Interviewer: The target is an RNA 2',3'-cyclic phosphodiesterase from Bacillaceae: MQLPHYFIAVPLNKECQQWLSSWQEKLKQYFSYKVWPDPLDLHITLKFLGPVSNEVLQPLIQQLRNQNTSFAFNISIQSLGMFGNPRKPRVLWAGIEENNEELSKLQKKVEFACKEQGFKAENRPYRPHITLGKKWLEQKGERTVTSLHENFQDRMNMIVDAFVIFQIHPSKSPKYEVVELFYLNRGD

The starting design is an 86-residue minibinder: MSYKDMSEEELKKELKDLAELILDMVDQVGLGNPESYGDIESEETEDEIKFTFNLEGSALLVIIEDDGSETVTYVNEDEEVTVKLN

The predicted pose of the binder on its target:
């Protein structure tokens, strides 16, 4: 029997979902990808948890609540990026402004809470992003992802006032279900 | 995980779901070749990228080939089952 799979993330508000959906529609004119995530599934990952039993999940939830000391803060969503082979990148994403210390601090607090509950710590630098397309199929025409950067220079600000635990339902669309919500502190 | 009690149809469905969960993780964290993240390792050859998720006494191998085909293979001491994802 397969255990449920979870991850911890910052959810996007409706305005950002609609705005990034417009990026997805523009990108579809240049590239074919097997998956363009539903706008309701767009998010900024903080920590991937994988398979988790209820006996492990419940203490983690309590740890996250007890260690939830971050205040709400702003981010700027901007810049087109990619993971994988630059000629046929597996993942297209929208970036977050570089050196956002508040987002990095939130991620580290989440990482620490997970480590205290026995989850393996990530030793790579945190790379915040929002996946827009994945599983490369083909390029339509002559433009590469790198050459399109100048066409995606608009930005949108969003308040980060919560993070969530998502459960993954691989056979559904949208496939992420919020199973727990953590509001950040107010009154910075 | 106990796959021994499943019908062939149930096993293939479970393997497809598990492979998609693994690929979801890989894509979310940007696990590139040759990197590892937790229990997932990756390697790239000329024709494919392979992600290995090691389990106690077994393994899942998710393979993506240059033509975009994706497969998952479950292997243990007694059996090896491969399912096409696309």
């Amino acid at each position: 029997m397969q255990l449920p799979h979870y991850f911890i993330a910052v959810p996007l508000n409706k305005e950002c979902q609609q705005w990034l959906s417009s990026w997805q529609e523009k990108l579809k004119q240049y590239f074919s990808y097997k998956v363009w995530p539903d706008p309701l599934d767009l998010h900024i990952t903080l920590k991937f948890l994988g398979p988790v039993s209820n006996e492990v999940l419940q203490p983690l939830i309590q740890q996250l609540r007890n260690q939830n000391t971050s205040f709400a803060f702003n981010i700027s969503i901007q810049s087109l990026g990619m993971f994988g082979n630059p000629r046929k990148p597996r993942v297209l994403w929208a970036g977050i402004e570089e050196n956002n210390e508040e987002l990095s601090k939130l991620q580290k607090k989440v990482e620490f809470a997970c480590k205290e509950q026995g989850f393996k710590a990530e030793n790579r630098p945190y790379r915040p992003h929002i996946t827009l397309g994945k599983k490369w199929l083909e390029q339509k025409g002559e433009r590469t992802v790198t050459s399109l950067h100048e066409n995606f220079q608009d930005r949108m600000n969003m308040i980060v006032d919560a993070f969530v635990i998502f459960q993954i339902h691989p056979s559904k669309s949208p496939k992420y279900e919020v199973v727990e919500l953590f509001y950040l502190n107010r009154g910075d | 995980m106990s796959y021994k009690d499943m019908s062939e149809e149930e096993l293939k469905k479970e393997l497809k779901d598990l492979a998609e969960l693994i690929l979801d993780m890989v894509d979310q964290v940007g696990l590139g070749n040759p990197e590892s993240y937790g229990d997932i390792e990756s390697e790239e050859t000329e024709d494919e990228i392979k992600f290995t998720f090691n389990l106690e006494g077994s393994a899942l191998l998710v393979i993506i080939e240059d033509d975009g085909s994706e497969t998952v293979t479950y292997v243990n001491e007694d059996e090896e089952v491969t399912v096409k994802l696309n």

Where do they meet?

Designer: The binder's first helix lies across target His5, Phe7, Thr45, Phe48, Ile168 and Pro170. Nearby, the target presents basic residues, including Arg90, Lys120, Arg124, Lys134 and Lys135. Structures and outcomes alike are computed rather than measured, with each effect drawn from comparing predicted interfaces.

Interviewer: The first step changes binder leucine 21 to methionine, isoleucine 22 to leucine and phenylalanine 51 to tyrosine. Leu21 rests against target His5, Ile168 and Pro170; the others lack lasting contacts. Is this likely to hurt?

Designer: No, it is predicted to help, and this becomes the parent, the design later steps build on. Met21 keeps those partners, Leu22 grazes target His5, and Tyr51 hydrogen-bonds to target Arg90. Binder Gln28 gains packing against target Thr45 but loses hydrogen bonds to His43 and His129. The new hydroxyl may contribute, though no replacement is tested alone.

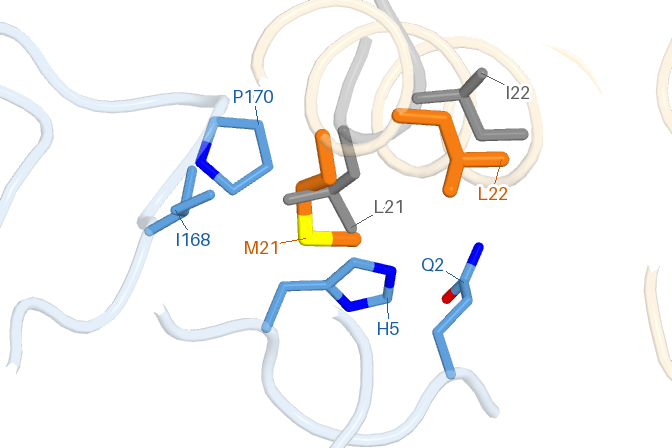
Leucine 21 to methionine and isoleucine 22 to leucine, with old side chains gray, new ones orange, and target Gln2, His5, Ile168 and Pro170 blue. In every panel, a dashed line is a polar contact in that particular model; the text goes by what most predictions agree on, which may be fewer bonds.

Interviewer: Give me a call on serine 36 to threonine, at a strand position with no stable target contact: keep, cut or indifferent?

Designer: Indifferent; predicted binding is flat, so the parent stays. Thr36 finds no partner either, which probably explains why its extra methyl matters little.

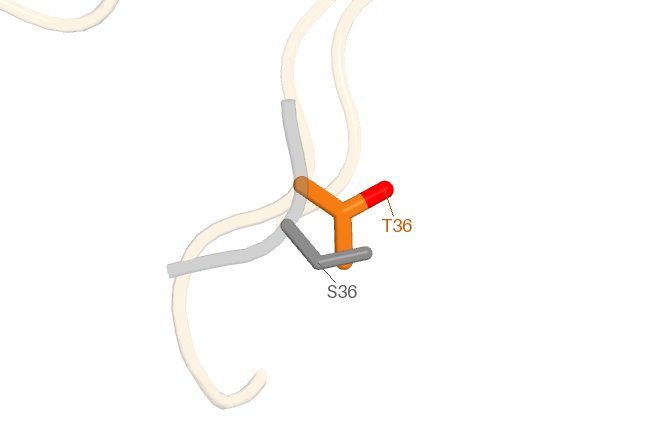
Serine 36 to threonine, with no target residue close enough to draw.

Interviewer: Next come glutamate 20 to tyrosine, methionine 25 to histidine and aspartate 39 to tryptophan. Glu20 and Asp39 form salt bridges with target Lys135 and Lys120, while Met25 leans on target Phe48. Harmful or helpful?

Designer: Very harmful, by prediction. Both salt bridges vanish. His25 and Trp39 lie against target Phe48, while binder Gln28 loses its contact with that ring. Lost charge pairing and crowding are plausible causes, but they can't be separated.

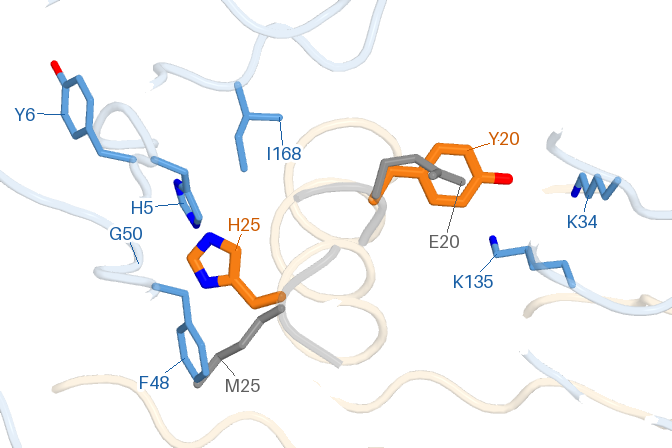
Methionine 25 to histidine and glutamate 20 to tyrosine, with target residues including Lys34, Phe48 and Lys135.

Interviewer: Binder Ile40 sits in the second strand without consistently touching the target. With isoleucine 40 to glycine, would binding suffer?

Designer: Yes, it is expected to. Gly40 also has no partner, but binder Tyr37 loses its hold on target Glu122, and binder Val29 its backbone hydrogen bond to target Arg124. Flexible glycine may loosen the strand that helps position them.

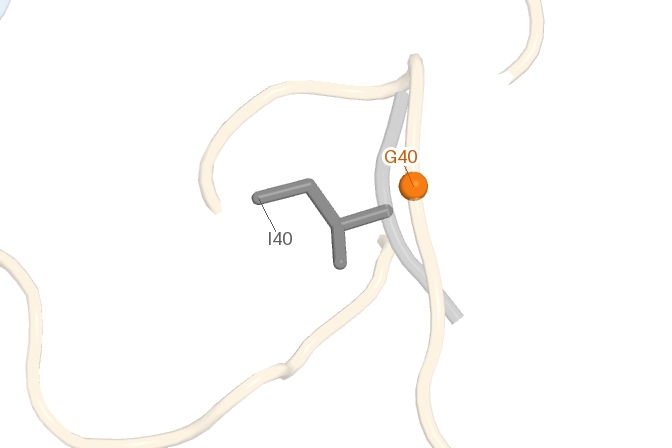
Isoleucine 40 to glycine, with no target residue near enough to show.

Interviewer: How does binding shift, if at all, with aspartate 17 to proline, glutamine 28 to leucine and isoleucine 49 to lysine? Asp17 touches target Pro170 and hydrogen-bonds to Ser171. Gln28 nestles among target Phe7, Thr45 and Phe48, hydrogen-bonding to the threonine. Ile49 just brushes target Arg90.

Designer: Predicted binding shifts sharply downward. The binder can't be placed reliably, so there are no new contacts to read. Proline may distort the helix, and leucine can't make glutamine's side-chain hydrogen bond, but any of the three could be responsible.

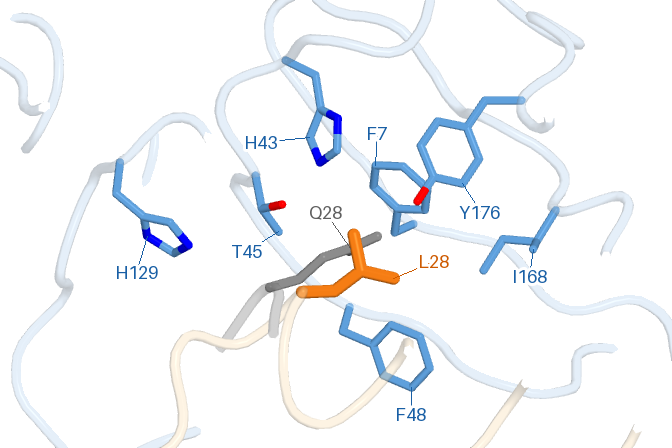
Glutamine 28 to leucine, with target residues including Phe7, His43, Thr45 and Phe48.

Interviewer: Take methionine 25 to alanine, glutamate 35 to methionine and glutamate 70 to histidine. Met25 contacts target Phe48, Glu35 pairs with target Arg124, and Glu70 with target Lys34 and Lys135. Is that likely to hurt?

Designer: Yes, the predicted loss is large. Ala25 still touches Phe48, Met35 rests on Arg124 and His70 hydrogen-bonds to Lys34, but the glutamates' salt bridges are gone. Neutral contacts may be poor substitutes here, though the shorter side chain at 25 could also cost something.

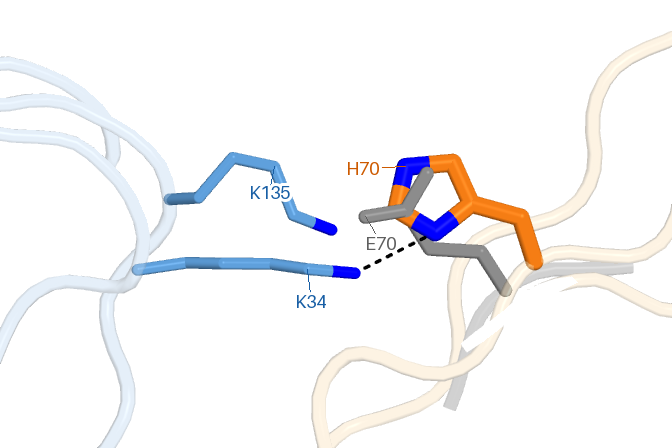
Glutamate 70 to histidine, beside target Lys34 and Lys135.

Interviewer: Binder Glu14 touches target Met1 and makes a backbone hydrogen bond with target Gln2. Glutamate 14 to aspartate: keep, cut or indifferent?

Designer: Indifferent; modelled binding is about level, and the parent stands. The shorter Asp14 only skims those residues, suggesting that this edge of the interface contributes little.

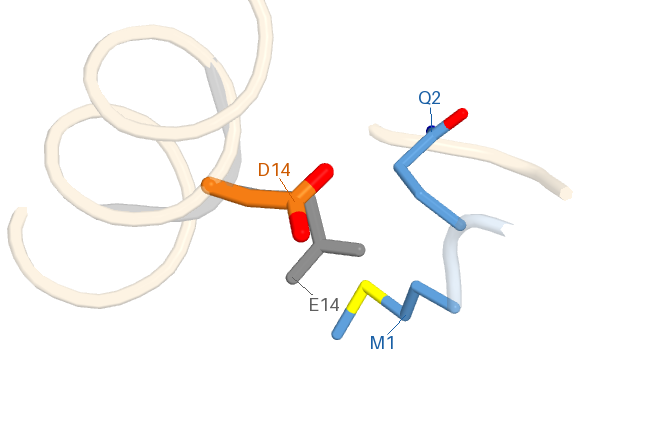
Glutamate 14 to aspartate, beside target Met1 and Gln2.

Interviewer: Is methionine 25 to lysine, at the helix position against target Phe48, harmful or helpful?

Designer: Helpful, in the prediction, and it becomes the new parent. Lys25 still lies against Phe48, plausibly using its long hydrocarbon stem much as methionine does. No new contact appears to explain the gain.

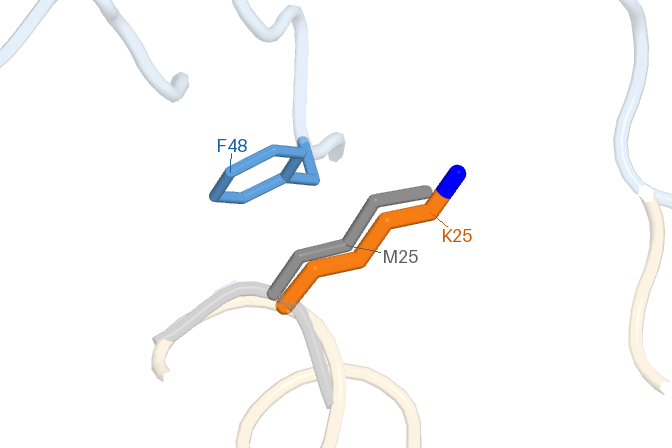
Methionine 25 to lysine, beside target Phe48.

Interviewer: Binder Met21 sits against target His5, Ile168 and Pro170. Would binding suffer with methionine 21 to glycine?

Designer: Yes, predicted binding suffers severely, and no dependable arrangement of the complex emerges. Glycine removes the side chain covering that largely nonpolar patch and also favors helices poorly. Both effects may contribute.

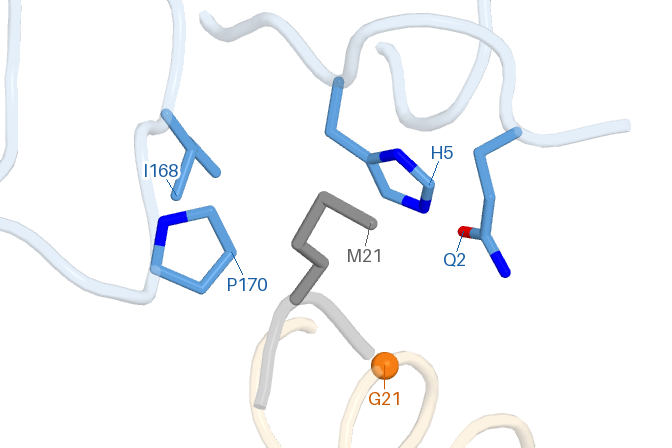
Methionine 21 to glycine, with target Gln2, His5, Ile168 and Pro170.

Interviewer: Does binding shift with glutamine 28 to isoleucine? Gln28 contacts target Phe7, Thr45 and Phe48, with that hydrogen bond to Thr45.

Designer: Computed binding shifts downward. Ile28 touches the same residues but can't supply the hydrogen bond. The pocket seems to need a polar tip as well as bulk.

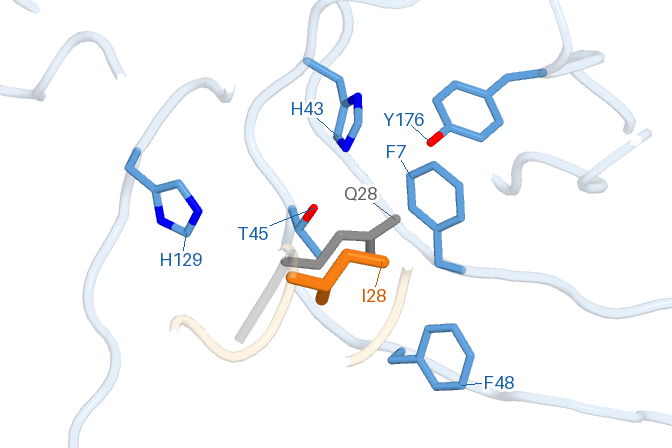
Glutamine 28 to isoleucine, with target Phe7, His43, Thr45, Phe48, His129 and Tyr176.

Interviewer: This step alters loops: leucine 31 to arginine, aspartate 39 to glutamate and glutamate 46 to phenylalanine. Leu31 and Glu46 make backbone hydrogen bonds with target Arg90 and Lys88, and Asp39 pairs with target Lys120. Is it likely to hurt?

Designer: Yes, weaker binding is predicted. All those bonds disappear, and Arg31 lies against target Phe83 and Arg127 instead. Binder Glu35 also loses its salt bridge to target Arg124, and binder Tyr37 its contacts with target Glu122. The loops may have shifted, since even Glu39, which keeps its charge, misses Lys120. No single replacement can be blamed.

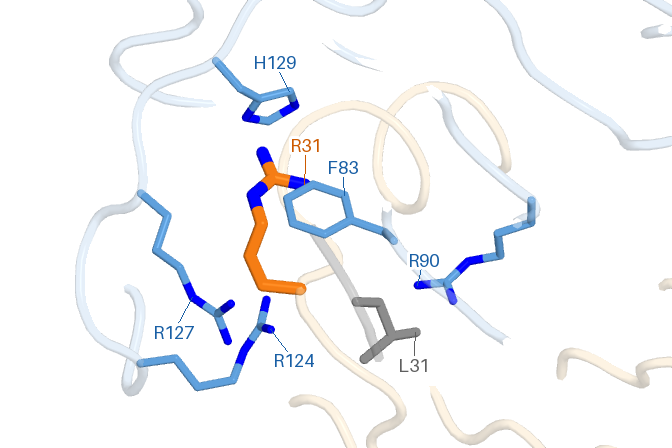
Leucine 31 to arginine, with target Phe83, Arg90, Arg124, Arg127 and His129.

Interviewer: Now glutamate 14 to serine, leucine 22 to methionine and glutamate 46 to aspartate. In this parent, Glu14 and Leu22 only graze target Gln2 and His5, while Glu46 has its backbone bond with target Lys88. Keep, cut or indifferent?

Designer: Indifferent; expected binding is essentially flat, so none carries forward. Ser14 loses touch, Met22 still grazes His5, and Asp46 preserves the backbone bond. Probably little of value changes.

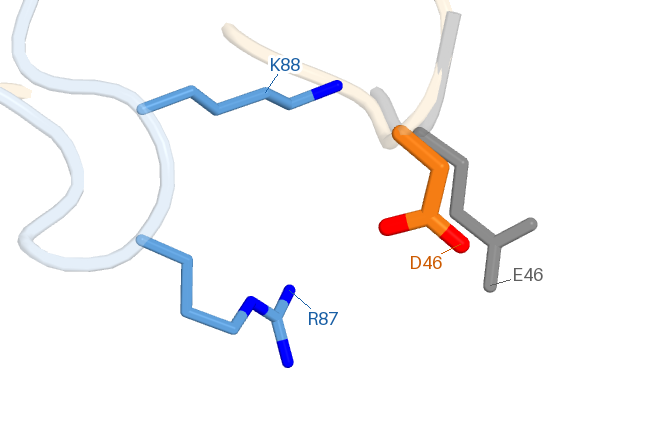
Glutamate 46 to aspartate, beside target Arg87 and Lys88.

Interviewer: Binder Glu44 makes only glancing contact with target Asn85. Is glutamate 44 to aspartate harmful or helpful?

Designer: Neither; the prediction is roughly neutral, and the parent remains. Asp44 has no lasting target contact, so that light touch appears dispensable.

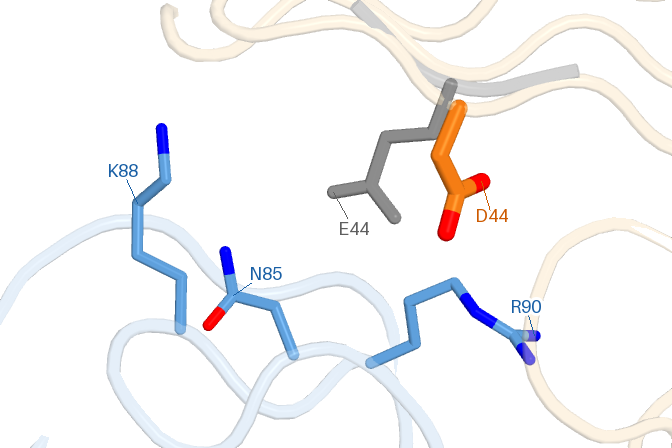
Glutamate 44 to aspartate, with target Asn85, Lys88 and Arg90.

Interviewer: Binder Asp27 touches target Val91, hydrogen-bonds to Thr131, makes a backbone hydrogen bond with His129 and forms a salt bridge with Lys134. Would binding suffer with aspartate 27 to asparagine?

Designer: Yes, predicted binding falls steeply, and the binder's placement becomes uncertain. Asparagine is nearly the same size but neutral, with a hydrogen-bond donor replacing an acceptor. That points to the carboxylate as an anchor near Lys134 and Thr131.

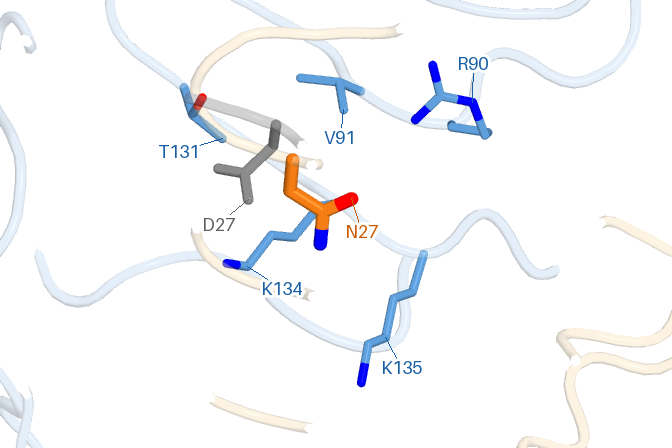
Aspartate 27 to asparagine, laid onto the parent's pose, with target Arg90, Val91, Thr131, Lys134 and Lys135.

Interviewer: How does binding shift, if at all, with aspartate 17 to glutamate, glutamate 44 to lysine and isoleucine 49 to phenylalanine? Asp17 engages target Pro170 and Ser171, while Glu44 and Ile49 brush target Asn85 and Arg90.

Designer: It shifts far downward in the prediction, leaving no trustworthy complex to inspect. A longer acid might misfit at Ser171, lysine might be repelled by the basic surface, or phenylalanine might crowd its neighbors. The cause stays unresolved.

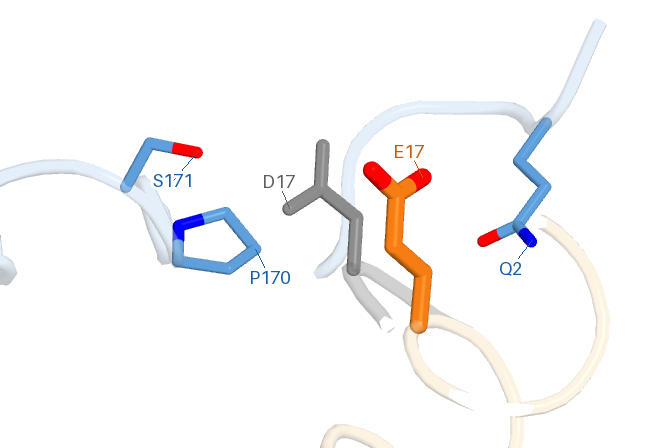
Aspartate 17 to glutamate, with target Gln2, Pro170 and Ser171.

Interviewer: Which design comes out best overall?

Designer: The one carrying leucine 21 to methionine, isoleucine 22 to leucine, methionine 25 to lysine and phenylalanine 51 to tyrosine. It is predicted to bind far better than the start: MSYKDMSEEELKKELKDLAEMLLDKVDQVGLGNPESYGDIESEETEDEIKYTFNLEGSALLVIIEDDGSETVTYVNEDEEVTVKLN

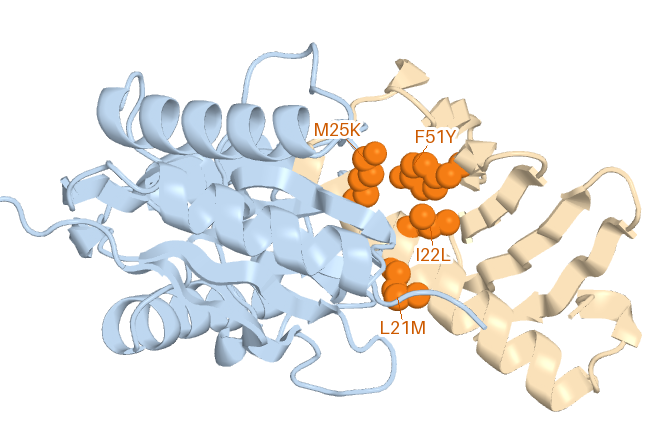
The whole final complex, with the target pale blue, the binder pale orange and side chains that differ from the start as orange spheres.

Interviewer: So what does this target want from a binder?

Designer: The predictions favor an interface carried by the first helix, and single replacements give the clearest evidence. Binder position 21 wants a substantial nonpolar side chain against target His5, Ile168 and Pro170. Position 27 wants aspartate beside target Lys134 and Thr131, and position 28 a glutamine that both packs between target Phe7 and Phe48 and hydrogen-bonds to Thr45. At 25, lysine is favored over methionine.

Less certainly, because the evidence comes from combined replacements, the predictions favor keeping binder Asp17 at target Ser171, Tyr51 at target Arg90, and the acids Glu20, Glu35, Asp39 and Glu70 facing the target's lysines and arginines. Binder positions 14, 36 and 44 tolerate conservative changes. What they disfavor is glycine at 21 or in the strand at 40, a neutral amide at 27, and a purely nonpolar side chain at 28.